Q: How can a small protein grip a surface where greasy side chains lie beside charged groups and exposed backbone? The target is a non-canonical purine NTP pyrophosphatase from Actinomycetes, and the starting design is a 64-residue minibinder.

Target: MSQPATGTNRILLASENPIKLEEVAAVFPGVEPAAVELTEIQSTDVQVVVEHKLDQVAQLDLPAPVLVEDTGLFVESWNGLPGALVKWFVEGMGAQRLKEAALPPGAPAGATAVSAVGIAWRGERQVWTGRTEGRLIDARGGLGGWTPVFEVADTGRTLGEMSFADRMRWTMRRAPLEHARAWLRDRGHHH

Starting binder: SVELSPRARRNFEALPALPAGDGEDAPKDPNGGSPDSPLLKMSLEEIHEFVMELFEWFEDQEQQ

In silico complex, binder last:
């Protein structure tokens, strides 16, 4: 276990979502959830949602760099919808019904999972995105949300059935988190 | 400009408030759903039509 962040090397995540915290901690050991309440606007675009979160976080002037994140599922047969709205679709109808509604006979099955990660620190901010290509299939696995219906390209497995180690290999969140880590290192934060 | 039909607007506005996480962690049951959600009450065809109407509306918002 790497040494937890303390004092000048702390990093915060504006989320208490346990899956996000777990994946962020793989890149930023010792990341702490920030005790903040952020609103999310309704948008299909993960970057728009993240910029809105950054606007709120920047006003709080927190004592450490703060990560924000949003993830969406962009479905080819639905012209990219639901995008960042996927949370409401899955909460309302479940992953399997979402797959069934999106894929009537003959529909293309392609989908892209996209994460946007933003960071705010001392008046500076940046956003990066990461993508995992895949397709919608009948649900397998128990991680939750939409992950059981999203089969990652070239793996034959859904995100919902992967172990944590395999999920970190394929998660759309990894690349933008690594960019955020490099951005902080350029500014004297060692992680 | 494109406007949502009254039905599509009611369905969109009735979706759950901002949930925790980004749809990865809940619901755990892939066959679950909220009993009060309009998405669970619509047929698959109605959901498709709703999504296409939302697509047109969001695309129009981005062009304005």
């Amino acid at each position: 276990m790497s040494q937890p962040a303390t004092g000048t090397n702390r990093i915060l995540l504006a989320s208490e979502n346990p899956i996000k915290l777990e994946e962020v901690a793989a890149v930023f050991p010792g990341v702490e959830p920030a005790a903040v309440e952020l609103t999310e606007i309704q948008s299909t675009d993960v970057q728009v949602v993240v910029e809105h979160k950054l606007d709120q976080v920047a006003q709080l002037d927190l004592p450490a760099p703060v990560l924000v994140e949003d993830t969406g599922l962009f479905v080819e047969s639905w012209n990219g919808l639901p995008g960042a709205l996927v949370k409401w679709f899955v909460e309302g109808m479940g992953a399997q019904r979402l797959k069934e509604a999106a894929l009537p006979p003959g529909a293309p099955a392609g989908a892209t999972a996209v994460s946007a990660v933003g960071i705010a620190w001392r008046g500076e901010r940046q956003v990066w995105t990461g993508r995992t290509e895949g397709r919608l299939i009948d649900a397998r696995g128990g991680l939750g949300g939409w992950t059981p219906v999203f089969e990652v390209a070239d793996t034959g497995r859904t995100l919902g059935e992967m172990s944590f180690a395999d999920r970190m290999r394929w998660t759309m969140r990894r690349a933008p988190l690594e960019h955020a880590r490099a951005w902080l290192r350029d500014r004297g934060h060692h992680h | 400009s494109v406007e949502l039909s009254p039905r599509a607007r009611r369905n969109f506005e009735a979706l759950p408030a901002l949930p925790a996480g980004d749809g990865e962690d809940a619901p755990k049951d892939p066959n679950g759903g909220s009993p009060d959600s309009p998405l669970l009450k619509m047929s698959l065809e109605e959901i498709h039509e709703f999504v296409m109407e939302l697509f047109e509306w969001f695309e129009d918002q981005e062009q304005q």

A: It has to cover the greasy parts while giving buried polar groups a partner. This binder uses two helices and a long connecting loop. All structures and effects on binding here are computed predictions, not measurements. Each variant is compared with the baseline, the best design so far.

Q: What does the swap M52Q do in the binder's second helix?

A: Predicted affinity holds steady, so the baseline stays. Methionine lies against target W78, while the more polar glutamine only grazes target N79. That methionine contact seems dispensable.

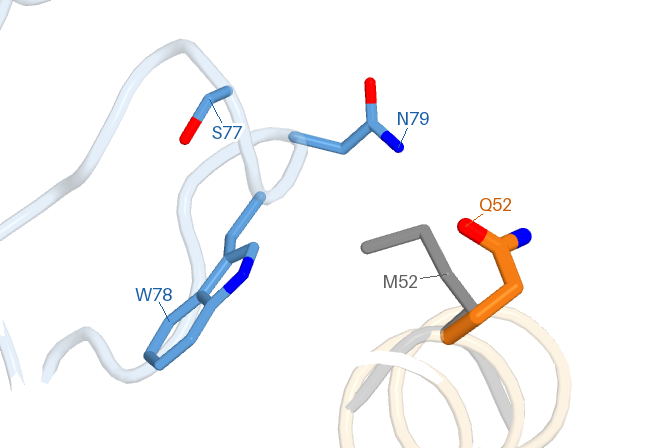
M52Q beside target S77, W78 and N79, with the old side chain gray, the new one orange and target residues blue. Here and below, any dashes link polar atoms that lie close in one sampled model; the description keeps to bonds found in a majority of the models.

Q: And E24R, a charge reversal in the loop?

A: Computed binding is about the same, and E24 stays. Glutamate forms a salt bridge with target R173, rests on target W146 and T147, and hydrogen-bonds through its backbone to target G145, but sits near the like-charged target E23. Arginine gives all this up and just brushes target N17. Binder D22 gains bonds to target S15 and K53, which may offset the loss.

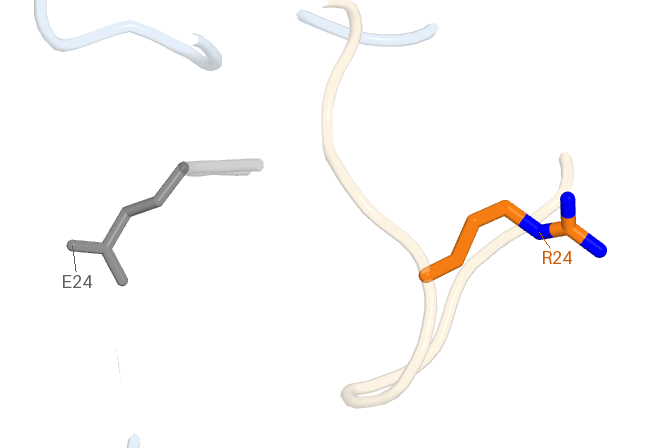
E24R, with the old binder laid onto the new pose and no target residue near enough to draw.

Q: What about G21S, nearby in the loop?

A: The modelled interface is essentially unchanged, and the swap is left behind. Either residue only skims target N17 and K87, so the added hydroxyl appears to find little to do.

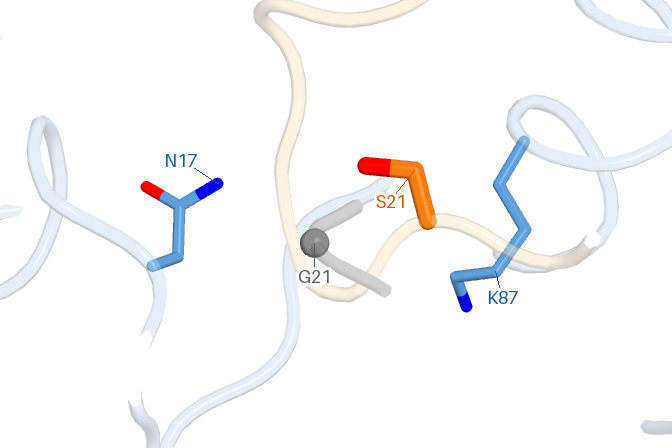
G21S with target N17 and K87.

Q: How does F50Y fare in the second helix?

A: It is expected to be a weaker binder, so F50 stays. Both rings lean on target F89, and the contacts alone don't explain the drop. The hydroxyl may be poorly accommodated in greasy surroundings.

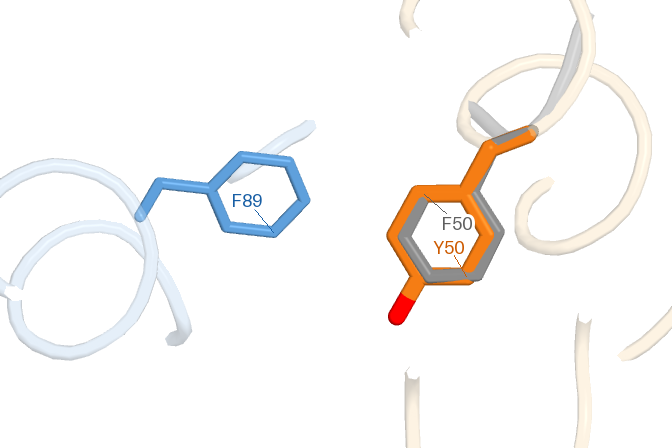
F50Y with target F89.

Q: What happens with F58T, toward the end of that helix?

A: Predicted affinity falls sharply, and the baseline stands. Phenylalanine covers target T44 and L85, whereas threonine hardly reaches T44 and leaves L85. Losing a broad nonpolar surface is the likely cost, and threonine is also less suited to a helix.

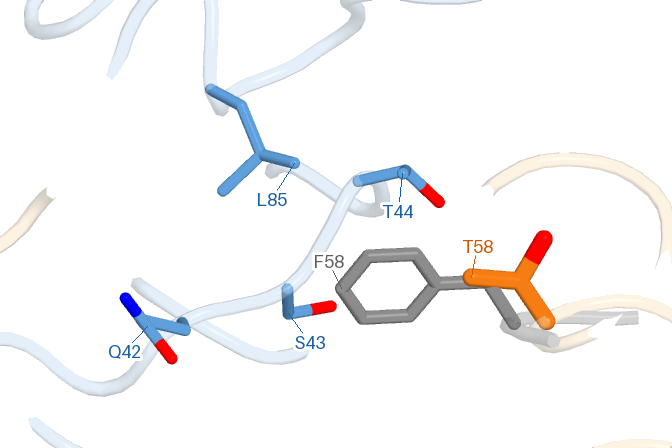
F58T with target Q42, S43, T44 and L85.

Q: And F50L?

A: Computed binding goes down a long way, so this swap is dropped. Leucine has no lasting contact with the target, where phenylalanine meets target F89. In the loop, binder K28 also loses its hydrogen bond to the backbone of target L143. Taken with the tyrosine result, this suggests that the position wants an aromatic ring without a polar tip.

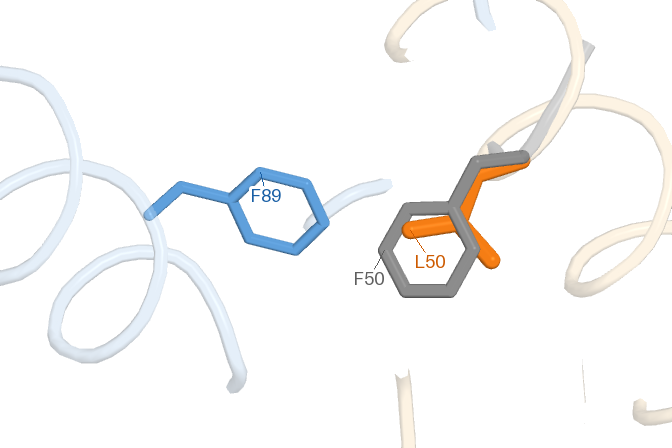
F50L with target F89.

Q: What does F55L do in the same helix?

A: The modelled interface deteriorates, and F55 is retained. Leucine still sits against target N79 and L81, as phenylalanine does. The partners are the same, so the reason is uncertain, but the larger, flat ring may cover them better.

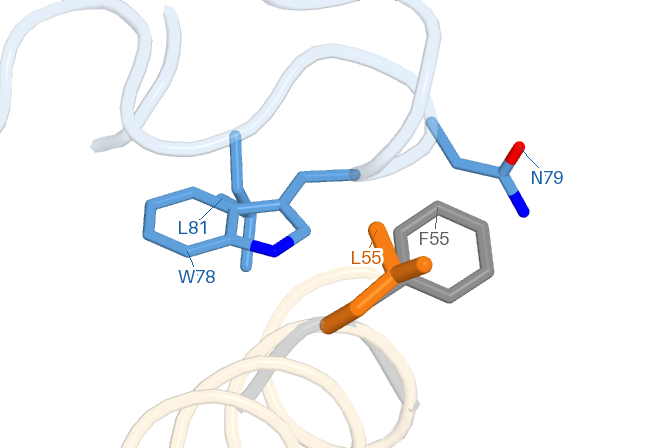
F55L with target W78, N79 and L81.

Q: What about P19A, early in the loop?

A: By the model, it is about as likely to bind, and the baseline stays. Proline has no consistent target contact, and alanine only grazes target W88. Binder G23 and E24 lose backbone bonds to target W146 and G145 at no evident net cost.

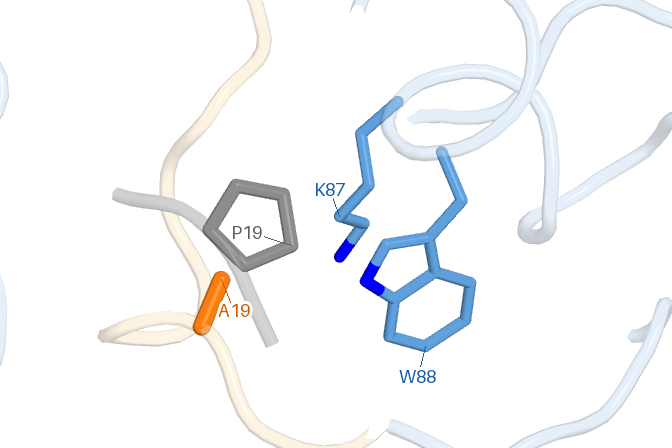
P19A with target K87 and W88.

Q: And L39I, late in the loop?

A: Predicted affinity falls, so L39 remains. Both isomers nestle against target F89, G92 and M93, which leaves the drop unexplained by contacts. Isoleucine branches closer to the backbone and may fit less comfortably.

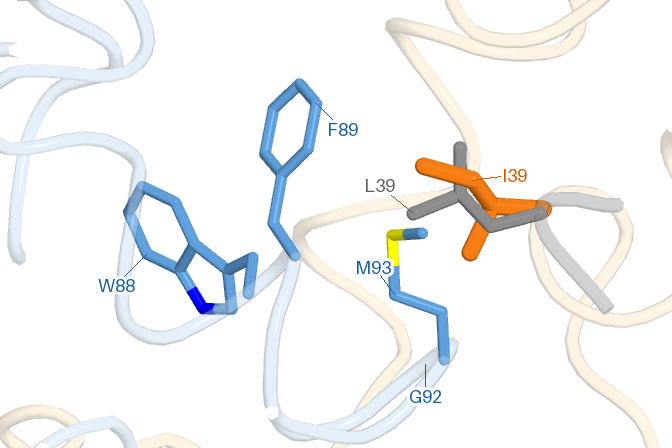
L39I with target W88, F89, G92 and M93.

Q: How does F12Y fare in the first helix?

A: The modelled interface improves, and this variant becomes the baseline. Phenylalanine simply rests on target Q42. Tyrosine keeps that contact, reaches target L85, and hydrogen-bonds both to the backbone of Q42 and, through its own backbone, to the Q42 side chain. The hydroxyl plausibly helps because it has a polar partner here.

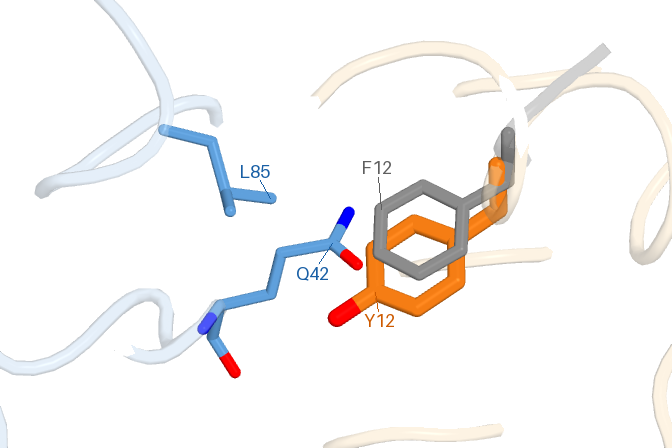
F12Y with target Q42 and L85.

Q: With Y12 in place, what does P30E do in mid-loop?

A: This variant is less likely to bind, by the model, and is set aside. Proline makes backbone hydrogen bonds with target A95 and Q96 and touches target A139. Glutamate holds no stable contact, and binder P27 slips off target V90. Proline's rigid ring probably shapes the loop so that its backbone can pair with the target.

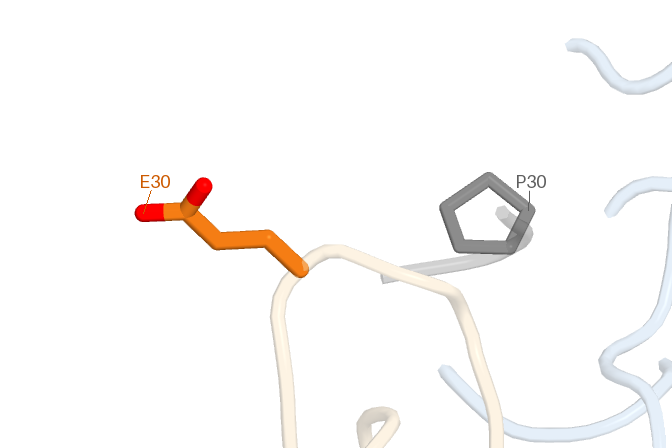
P30E, with the old binder laid onto the new pose and no target residue close enough to draw.

Q: And P16L, in the first helix?

A: Computed binding goes up, so L16 joins Y12 in the baseline. Leucine lies on target Q42 and W88 as proline does, and adds a hydrogen bond from its backbone to W88. Binder L18 gains a similar bond, binder L15 reaches target F89, and binder D22 bonds to target S15. Removing proline may let this stretch settle around the tryptophan, although Y12 loses its bonds and packing with target Q42.

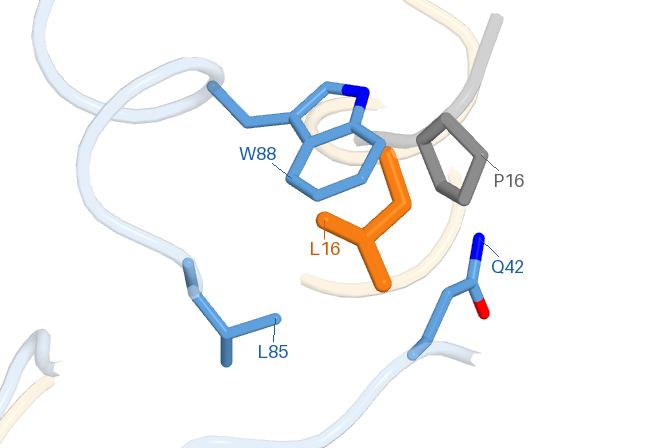
P16L with target Q42, L85 and W88.

Q: What does L39Y do on this baseline?

A: A weaker binder is expected, and the swap is not kept. Tyrosine stays on target G92 and M93 but loses leucine's contact with target F89. The bulky ring may not fit the same nook.

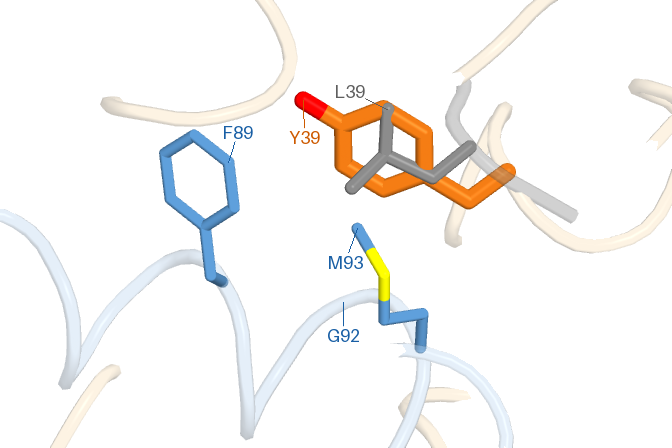
L39Y with target F89, G92 and M93.

Q: What about L44A, near the start of the second helix?

A: Predicted affinity barely moves, and the baseline keeps L44. Leucine lies across target R97, E100 and A101, while alanine scarcely meets A101. Binder N31 and L40 pick up contacts with target R97, perhaps making up the difference.

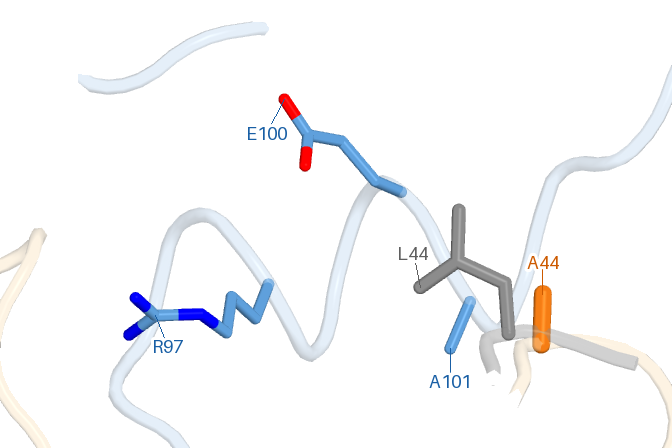
L44A with target R97, E100 and A101.

Q: And L39Q?

A: The modelled interface deteriorates, so leucine stays. Glutamine keeps only target M93, losing F89 and G92, and its polar amide probably suits this greasy spot poorly. With isoleucine and tyrosine also behind, both leucine's shape and its nonpolar character seem to matter.

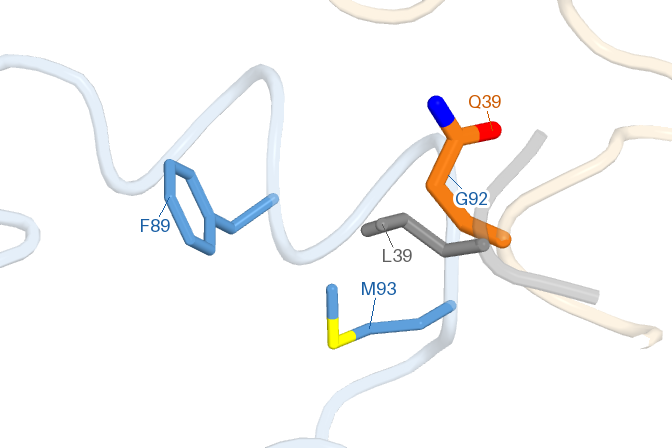
L39Q with target F89, G92 and M93.

Q: Which design comes out best overall?

A: The one carrying F12Y and P16L. It is expected to be a much stronger binder than the start, and its interface is predicted with confidence.

Final binder: SVELSPRARRNYEALLALPAGDGEDAPKDPNGGSPDSPLLKMSLEEIHEFVMELFEWFEDQEQQ

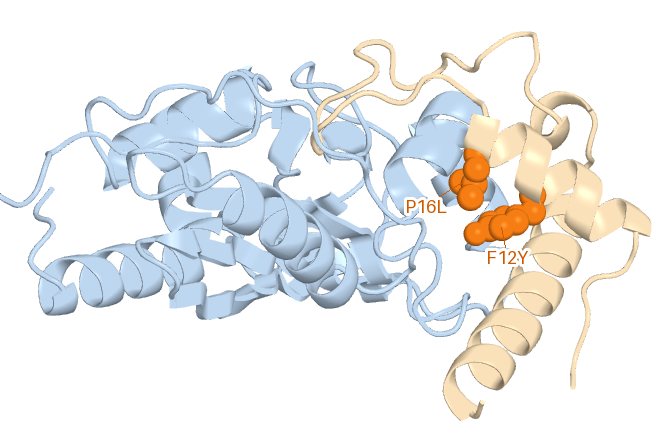
The final complex, with the target pale blue, the binder pale orange and the side chains that differ from the start as orange spheres.

Q: What does this target want from a binder?

A: The predictions favor well-fitted nonpolar cover for target L81, L85, W88, F89 and M93. On the binder, that means phenylalanine at 50, 55 and 58, and leucine at 16 and 39. Tyrosine is favored at 12, though that comparison precedes P16L, and neither Y12 nor F50 is among the final model's main contacts.

In the loop, the predictions favor proline at binder position 30, whose backbone pairs with target A95 and Q96. Binder positions 19, 21, 24, 44 and 52 tolerate the swaps tried, even where a salt bridge or a greasy contact is lost. The changes to avoid, by the model, are shrinking the second helix's rings at 50, 55 and 58, adding a hydroxyl at 50, putting glutamate at 30, and placing a beta-branched, bulky or polar side chain at 39.